# Tuning an antibody against ArsC, mutation by mutation

The target is Protein arsC (ArsC), a member of the arsenate reductase family.

Target sequence: MSEKPSVLFVCVHNAGRSQMAAAWLAHLAGDRIEVRSAGSAPADQVNPAAVMAMREAGIDITAETPKVLTIDAVKASDVCITMGCGDTCPVFPGKRYIDWPLEDPSGRDIEAVRPIRDEIKKLVENLIEEIAPTNPKRTV

The binder is an antibody Fv with this starting sequence: VH: QVQLVQSGAEVKKPGASVKVSCKASGYTSLFDQVHWVRQAPGQGLEWMGYILPLNGRAKYNEKFKGKATMTSDTSASTAYMELSSLRSDDTAVYYCARQTLLDSSRLYWGQGTTVTVSS VL: DIVMTQSPSTLSASVGDRVTITCKASQSVFGILAWYQQKPGKAPKLLISDVTTLQSGVPSRFSGSGSGTEFTLTISSLQPDDFATYFCQQIGPSRWTFGQGTKLEIK

Predicted complex (target, then binder):
């Protein structure tokens, strides 16, 4: 495993779940973890309800743009976490893969998105403890 | 290493329900998924779905939605799979299998639980 | 969903034979592919992970190969302990898919 771990979050649109997960990881882990996100069928823009939900938590994702999932992004990442992209996400030997079952925030109002945002935070906090514990000198 | 021990064989009548347990011992990760696989007599392996104990959510193979319910008790390191409204064609061996983030290509299997549905 | 199709369904062979079991995917596999051995009344035993990686304690006469849509399990010199049913498995990001199995019988 590389000295600095890298994580790729993937959902269908790269507009809700994977954007919120990437934002949480970047916010909570800072420079200790490299983070990417992508979609199997990316939307034109980040979900406005996800933007509002993250803003309530003090995190600005307005500069983010949904991106198509590429084989190169998967190859560049140590851990790939899928959040509803089905079987379209490529998997390579030596990479770590896991699916997080989460509700789709697409088309949902802010009240429905908030619990999804908070569930993702909890999942991300536990991921950080697993792959980059709080000792800042070295990854174990 | 991890070991998975499943509950014992069950004999049930049509219309009843059954709950199979899968207890993990040894080192486990918070990101372990517990998958359930069915094998009817003389048949192949059929993936039923999985549960992520960390958030308690399950994903089901469409064939088993409404038939199977997957739950977990993280404090007991135990996953459960319940079958409702049993029919004779639910007779099978049911396996749990654990998949972890750290080695997602290596699975650990329980010993299987035989469920027999007969009148 | 990806469908995994094994061939042959049943294979008769003698001790010492070289045998090959094929698993074809309905589309290019982006998942991890594994091979299992299963004896009656027992859980599947993992032989090969990640297409080619031999598991600890598995004899070197077992090997895996393939890419894209076609994968093979080869037993170079069949031993009495090898008569069993063999399954391929694709481990996808959100689901698993198994081949229907190949029963390897003594000739």
């Amino acid at each position: 495993m590389s000295e600095k771990p890298s994580v790729l979050f993937v959902c269908v649109h790269n507009a809700g779940r994977s954007q919120m997960a990437a934002a949480w990881l970047a916010h909570l882990a800072g420079d200790r973890i490299e983070v990417r996100s992508a979609g199997s069928a990316p939307a034109d823009q980040v979900n406005p309800a996800a933007v509002m939900a993250m803003r309530e938590a003090g995190i600005d994702i307005t500069a983010e743009t949904p991106k198509v999932l590429t084989i190169d992004a998967v190859k560049a990442s140590d851990v790939c976490i899928t959040m509803g992209c089905g079987d379209t996400c490529p998997v390579f030997p030596g990479k770590r893969y896991i699916d997080w079952p989460l509700e789709d925030p697409s088309g949902r109002d802010i009240e429905a998105v908030r619990p999804i945002r908070d569930e993702i935070k909890k999942l991300v906090e536990n991921l950080i403890e697993e792959i980059a514990p709080t000792n800042p000198k070295r990854t174990v | 290493q991890v070991q998975l021990v499943q509950s014992g064989a069950e004999v049930k009548k049509p219309g009843a329900s059954v709950k199979v347990s899968c207890k993990a011992s040894g080192y486990t990760s918070l990101f372990d998924q517990v998958h359930w696989v069915r094998q009817a007599p003389g048949q192949g392996l059929e993936w039923m779905g999985y549960i992520l104990p960390l958030n308690g959510r399950a994903k089901y193979n469409e064939k088993f939605k409404g038939k199977a319910t997957m739950t977990s008790d993280t404090s007991a390191s135990t996953a459960y799979m319940e079958l409702s409204s049993l029919r004779s064609d639910d007779t099978a061996v049911y396996y749990c299998a654990r998949q972890t983030l750290l080695d997602s290509s290596r699975l650990y299997w329980g010993q299987g639980t035989t469920v027999t549905v007969s009148s | 969903d990806i469908v995994m199709t094994q061939s042959p369904s049943t294979l008769s062979a003698s001790v010492g034979d070289r045998v090959t079991i094929t698993c074809k995917a309905s589309q290019s596999v982006f998942g991890i592919l594994a091979w299992y051995q299963q004896k009656p009344g027992k859980a599947p035993k993992l032989l090969i992970s990640d297409v080619t990686t031999l598991q600890s304690g598995v004899p070197s006469r077992f090997s895996g190969s393939g890419s894209g849509t076609e994968f093979t399990l080869t037993i170079s010199s069949l031993q009495p302990d090898d008569f069993a049913t063999y399954f391929c498995q694709q481990i996808g990001p959100s689901r698993w898919t198994f081949g229907q199995g190949t029963k390897l019988e003594i000739k």

Antibody residues carry H: for the heavy chain or L: for the light chain, and target residues have no prefix. Numbering is sequential along each chain.

The site spans a strand from Arg96 to Trp100, the loop after it, a helical face from Glu119 to Ile131, and a loop around Pro90. All structures and binding outcomes here come from computational prediction rather than experiment.

## 1. L:Ile91 to His

Mutating L:Ile91 to His in CDR-L3 leaves predicted affinity about the same. Neither side chain makes a lasting contact with ArsC, which may explain the tolerance. The start remains the best design so far.

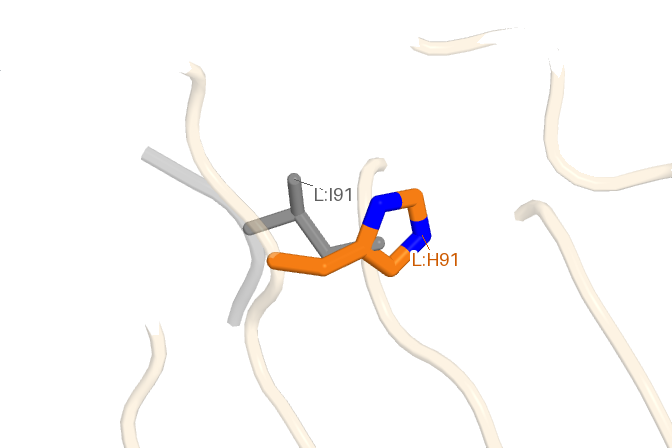
L:Ile91 to His, with the old side chain gray and the new one orange; target residues, blue in other close-ups, are too distant to appear. The close-ups each come from a single predicted structure, whose polar contacts are dashed; the text counts only contacts that most of the models share.

## 2. H:Tyr50 to Asn, H:Arg57 to Lys and L:Ser94 to Phe

Combining H:Tyr50 to Asn, H:Arg57 to Lys and L:Ser94 to Phe gives a far poorer predicted binder, and all three are dropped. Originally, H:Tyr50 hydrogen-bonds to Asp99 and rests on Pro101, H:Arg57 forms salt bridges with Glu103 and Glu119, and L:Ser94 sits against Gly86 and Asp99. The mutant cannot be placed reliably on ArsC. Lost polar bonds or crowding could be responsible, but no single mutation can be blamed.

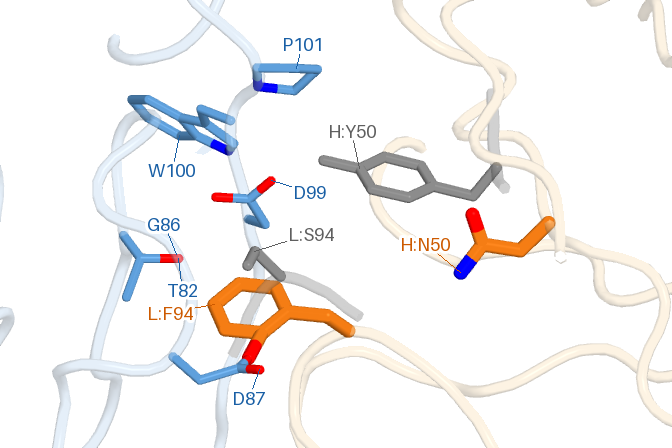
L:Ser94 to Phe and H:Tyr50 to Asn, near Gly86, Asp99 and Pro101.

## 3. H:Arg57 to Trp

With H:Arg57 to Trp, predicted affinity is far lower, so arginine stays. No trustworthy binding arrangement emerges. Tryptophan is bulky and uncharged, and probably cannot replace this CDR-H2 arginine beside the acidic Glu103 and Glu119.

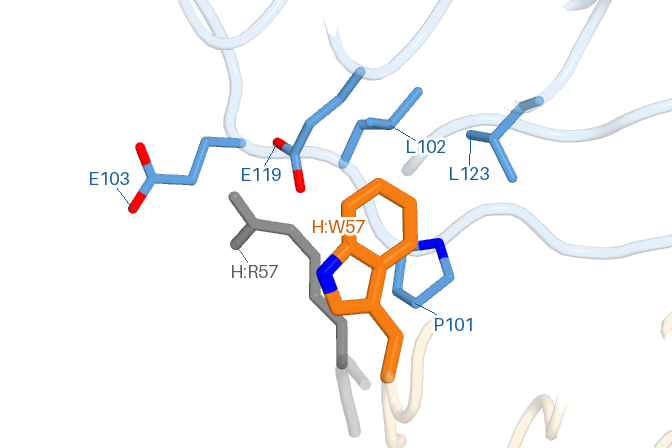
H:Arg57 to Trp, with Pro101, Glu103 and Glu119.

## 4. H:Asp103 to Tyr

Changing H:Asp103 to Tyr yields a comparable predicted binder and is not carried forward. Although the position lies in CDR-H3, neither residue steadily engages the target.

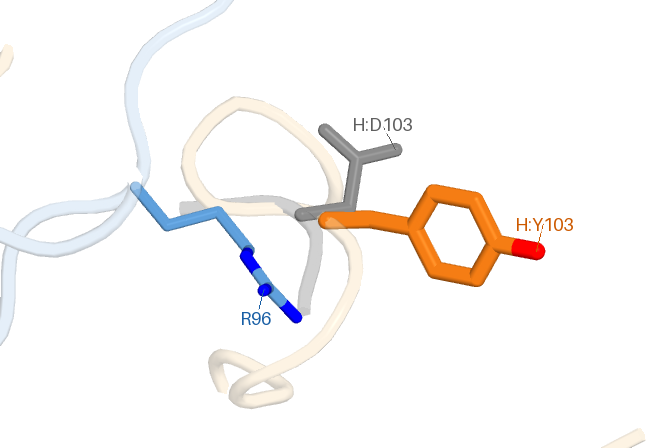
H:Asp103 to Tyr, near Arg96.

## 5. L:Pro93 to Leu

Predicted affinity hardly moves with L:Pro93 to Leu, and proline stays. In CDR-L3, proline touches Thr82, Cys89 and Val91. Leucine keeps the last two, adds Gly86 and Tyr97, and hydrogen-bonds through its backbone to Asp87. Meanwhile, H:Tyr50 and L:Arg95 lose some packing, so gains and losses may cancel.

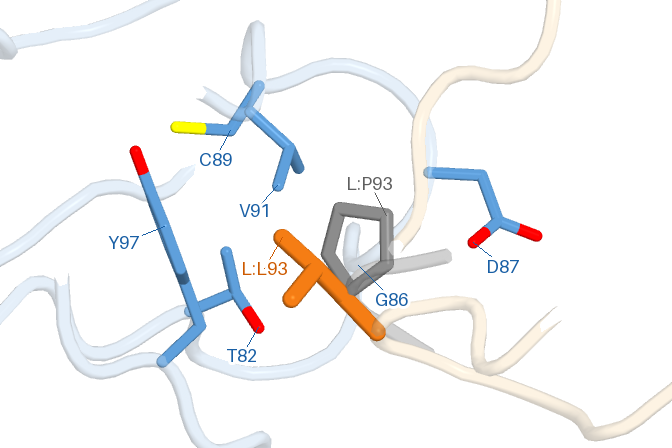
L:Pro93 to Leu, among Gly86, Cys89, Val91 and Tyr97.

## 6. H:Asn55 to Glu

H:Asn55 to Glu makes a much poorer predicted binder and is discarded. This CDR-H2 asparagine hydrogen-bonds to Glu119 and the backbone of Pro101. The mutant's placement is uncertain, but chemistry suggests a cause: glutamate lacks the amide's hydrogen-bond donor and would bring negative charge beside Glu119.

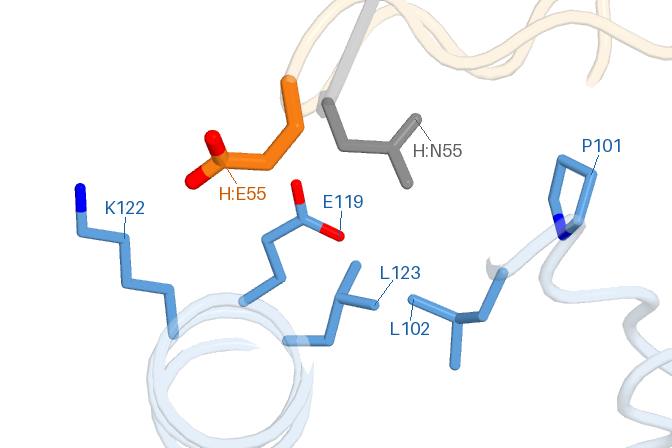
H:Asn55 to Glu, with Pro101, Glu119 and Leu123.

## 7. H:Leu101 to Phe

With H:Leu101 to Phe, predicted affinity is higher, making this the best design so far. Leucine in CDR-H3 touches Arg96 and Ile98. Phenylalanine keeps both and reaches Val79, Glu130 and Ile131. The larger ring appears to fill a mostly hydrophobic space between the strands and the helix.

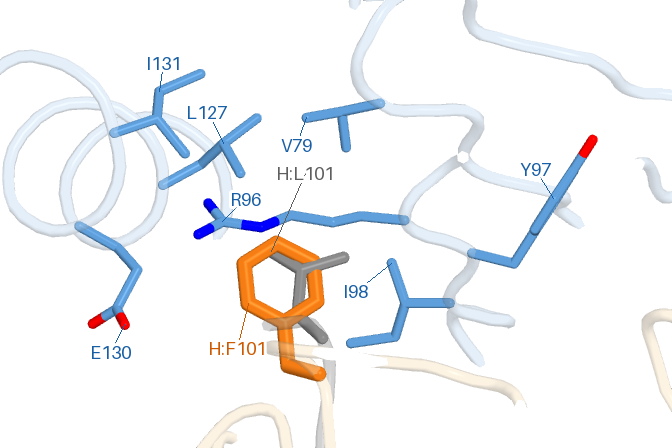
H:Leu101 to Phe, among Val79, Arg96, Ile98 and Ile131.

## 8. H:Phe31 to Gln

Mutating H:Phe31 to Gln gives a better predicted binder, now the best design so far. The CDR-H1 ring lies against Ile98, Trp100, Asn126, Leu127 and Glu130. Glutamine covers less of that surface but hydrogen-bonds to Trp100, Asn126 and the backbone of Leu123, while H:Ser29 gains a bond to Glu130. Well-placed polar bonds seem to outweigh the lost packing.

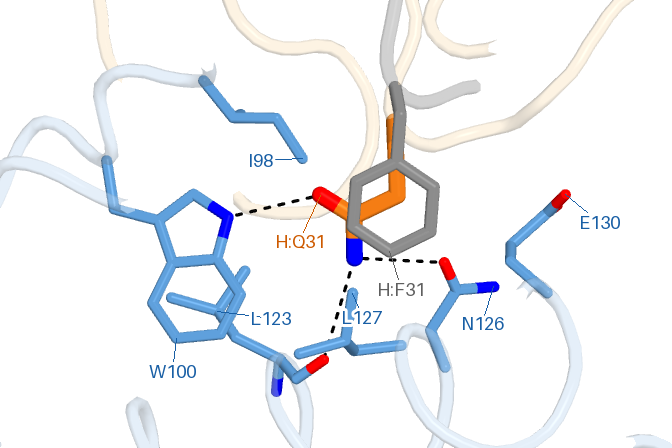
H:Phe31 to Gln, beside Trp100, Leu123 and Asn126.

## 9. H:Tyr27 to Arg

H:Tyr27 to Arg leaves predicted affinity essentially level and is set aside. Tyrosine in CDR-H1 only grazes Glu130. Arginine could in principle pair with that acid, but it forms no persistent contact.

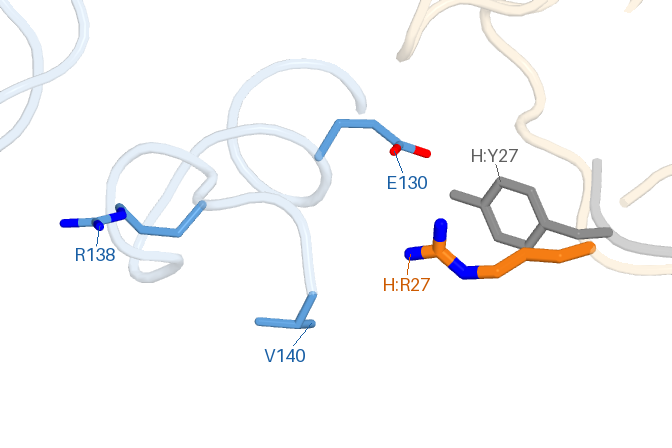
H:Tyr27 to Arg, near Glu130, Arg138 and Val140.

## 10. H:Leu54 to Ile

Changing H:Leu54 to Ile produces a similar predicted binder, so leucine stays. Both isomers pack from CDR-H2 against Leu123 and Asn126. Isoleucine adds a backbone hydrogen bond to Lys122 and H:Lys59 gains a salt bridge to Asp99, but H:Phe101 loses packing on Arg96 and Ile131, perhaps an even trade.

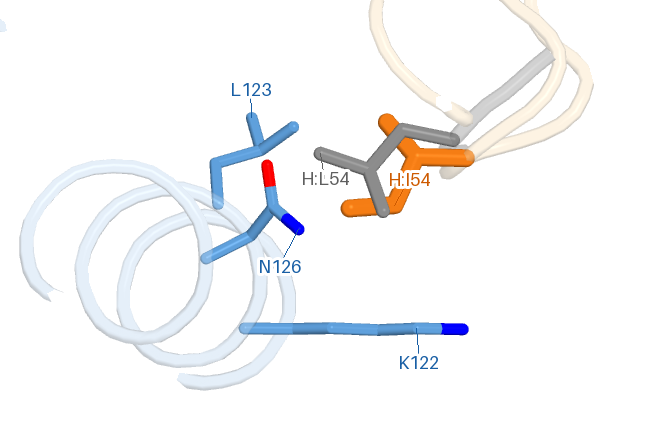
H:Leu54 to Ile, with Lys122, Leu123 and Asn126.

## 11. H:Gly26 to Arg, H:Tyr27 to Phe and H:Arg57 to Gly

Together, H:Gly26 to Arg, H:Tyr27 to Phe and H:Arg57 to Gly lower predicted affinity, and none is kept. Neither new CDR-H1 residue holds a target contact. H:Gly57 only brushes Pro101, giving up the salt bridges to Glu103 and Glu119. That loss is a plausible cause, consistent with design 3, though this combination does not isolate it.

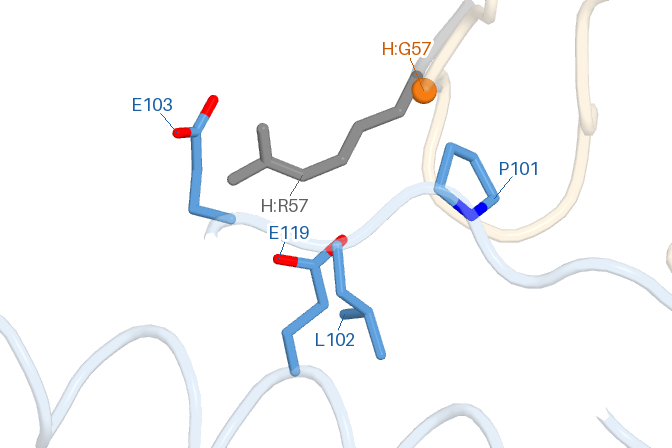
H:Arg57 to Gly, with Pro101, Glu103 and Glu119.

## 12. L:Phe30 to Tyr

With L:Phe30 to Tyr, predicted affinity is about unchanged, and phenylalanine stays. The original CDR-L1 ring contacts Pro90, Val91 and Phe92, whereas tyrosine retains only Pro90. New contacts elsewhere, including a backbone hydrogen bond from H:Leu102 to Arg96, may compensate.

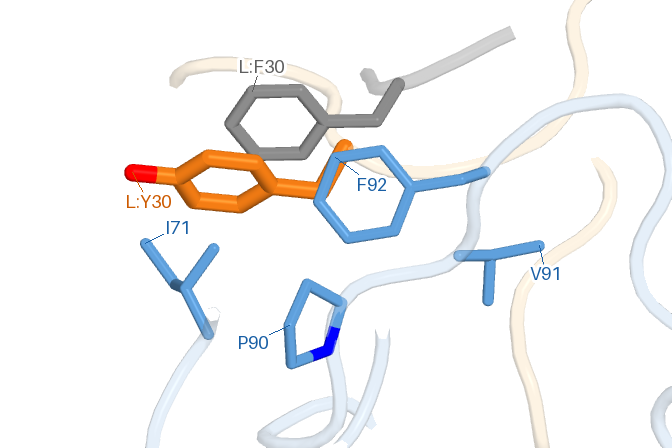
L:Phe30 to Tyr, beside Pro90, Val91 and Phe92.

## 13. H:Gln31 to Phe, H:Leu54 to Ala and L:Ile91 to His

Combining H:Gln31 to Phe, H:Leu54 to Ala and L:Ile91 to His gives higher predicted affinity, and all three enter the best design so far. The restored ring exchanges glutamine's hydrogen bonds for packing across Ile98, Trp100, Leu123, Asn126 and Leu127. H:Ala54 loses Asn126 and only skims Leu123, while L:His91 makes no steady contact. Elsewhere, H:Tyr27 bonds to Glu130, H:Leu52 meets Ile98, and the H:Phe101 backbone bonds to Arg96.

Since glutamine is preferred in design 8, the surroundings seem to matter. A smaller neighbor at H:54 may let the ring settle better, but the credit belongs to the combination.

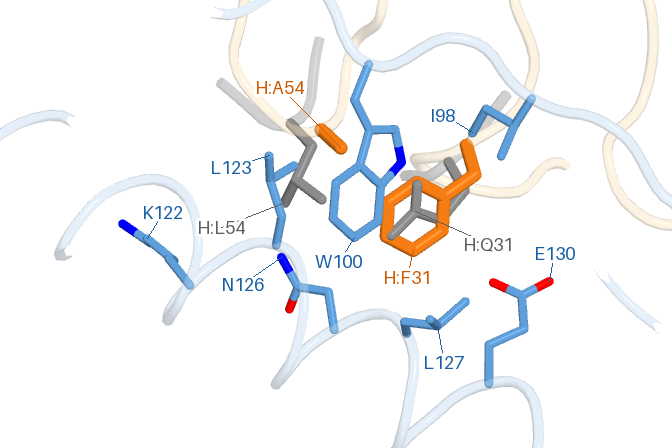
H:Gln31 to Phe and H:Leu54 to Ala, with Ile98, Trp100, Leu123 and Asn126.

## 14. L:Phe30 to Leu

L:Phe30 to Leu makes little difference to predicted affinity and is not retained. Leucine keeps Pro90 and swaps packing on Val91 and Phe92 for Thr88, with a backbone hydrogen bond to Val91. This loop apparently accommodates several sizeable side chains.

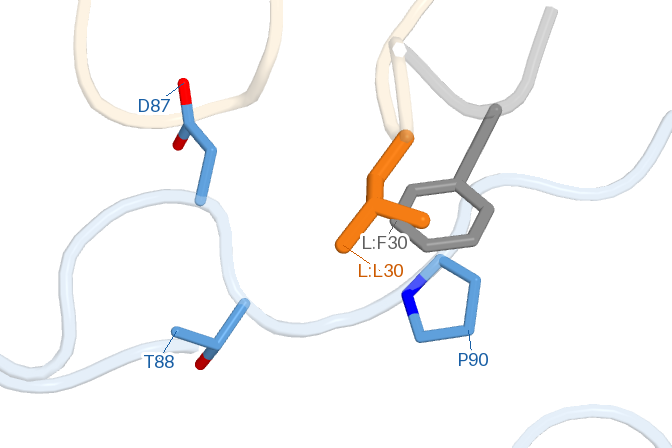
L:Phe30 to Leu near Asp87, Thr88 and Pro90, with the old binder overlaid on the new pose.

## 15. H:Phe31 to Thr

Mutating H:Phe31 to Thr gives a far poorer predicted binder, so phenylalanine stays. Threonine touches only Asn126, abandoning Ile98, Trp100, Leu123 and Leu127, and CDR-H3 loses hydrogen bonds to Arg96 and Tyr97. It is probably too short to supply either phenylalanine's packing or glutamine's bonds.

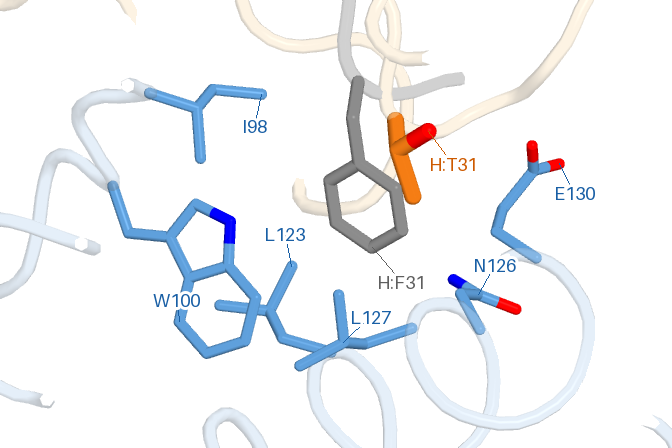
H:Phe31 to Thr, with Ile98, Trp100, Asn126 and Leu127.

## 16. H:Phe101 to Leu

Reverting H:Phe101 to Leu lowers predicted affinity, and the ring is kept. Leucine holds only Ile98, losing Val79, Arg96, Leu127, Glu130 and Ile131. This mirrors design 7 and supports the idea that the space needs a larger side chain.

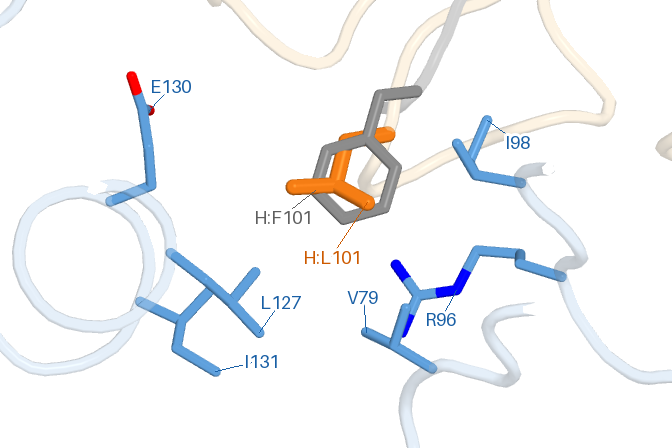
H:Phe101 to Leu, among Val79, Ile98, Leu127 and Ile131.

## The final design

Design 13 is the best overall, a far better predicted binder than the start, with a confidently modelled interface. Its net mutations are H:Leu54 to Ala, H:Leu101 to Phe and L:Ile91 to His.

Final sequence: VH: QVQLVQSGAEVKKPGASVKVSCKASGYTSLFDQVHWVRQAPGQGLEWMGYILPANGRAKYNEKFKGKATMTSDTSASTAYMELSSLRSDDTAVYYCARQTFLDSSRLYWGQGTTVTVSS VL: DIVMTQSPSTLSASVGDRVTITCKASQSVFGILAWYQQKPGKAPKLLISDVTTLQSGVPSRFSGSGSGTEFTLTISSLQPDDFATYFCQQHGPSRWTFGQGTKLEIK

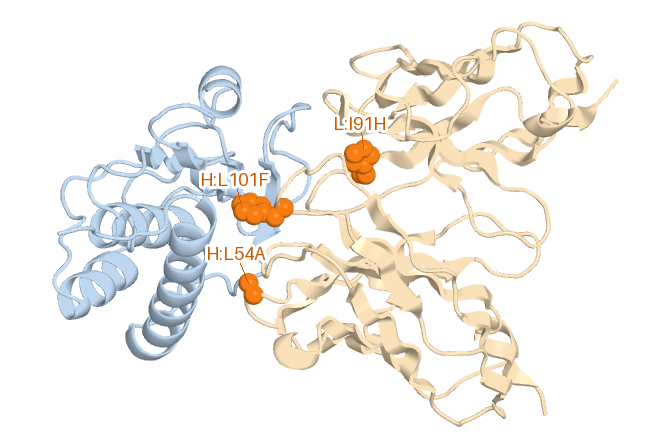
The final complex, with ArsC pale blue, the antibody pale orange, and side chains that differ from the start as orange spheres.

## What ArsC wants from a binder

The predictions favor phenylalanines at H:101 and H:31, covering the hydrophobic surface around Ile98 and Leu127. Glutamine can also serve at H:31 through hydrogen bonds, while phenylalanine there does best alongside H:Ala54 and L:His91.

They also favor preserving the polar contacts of CDR-H2: H:Tyr50 at Asp99, the H:Asn55 amide at Pro101 and Glu119, and positively charged H:Arg57 beside Glu119. Positions L:30, L:93, H:27 and H:103 tolerate the single mutations tried, without clear benefit.

The choices to avoid, by these predictions, are a short side chain such as threonine at H:31, leucine at H:101, an acid at H:55, and loss of the arginine at H:57.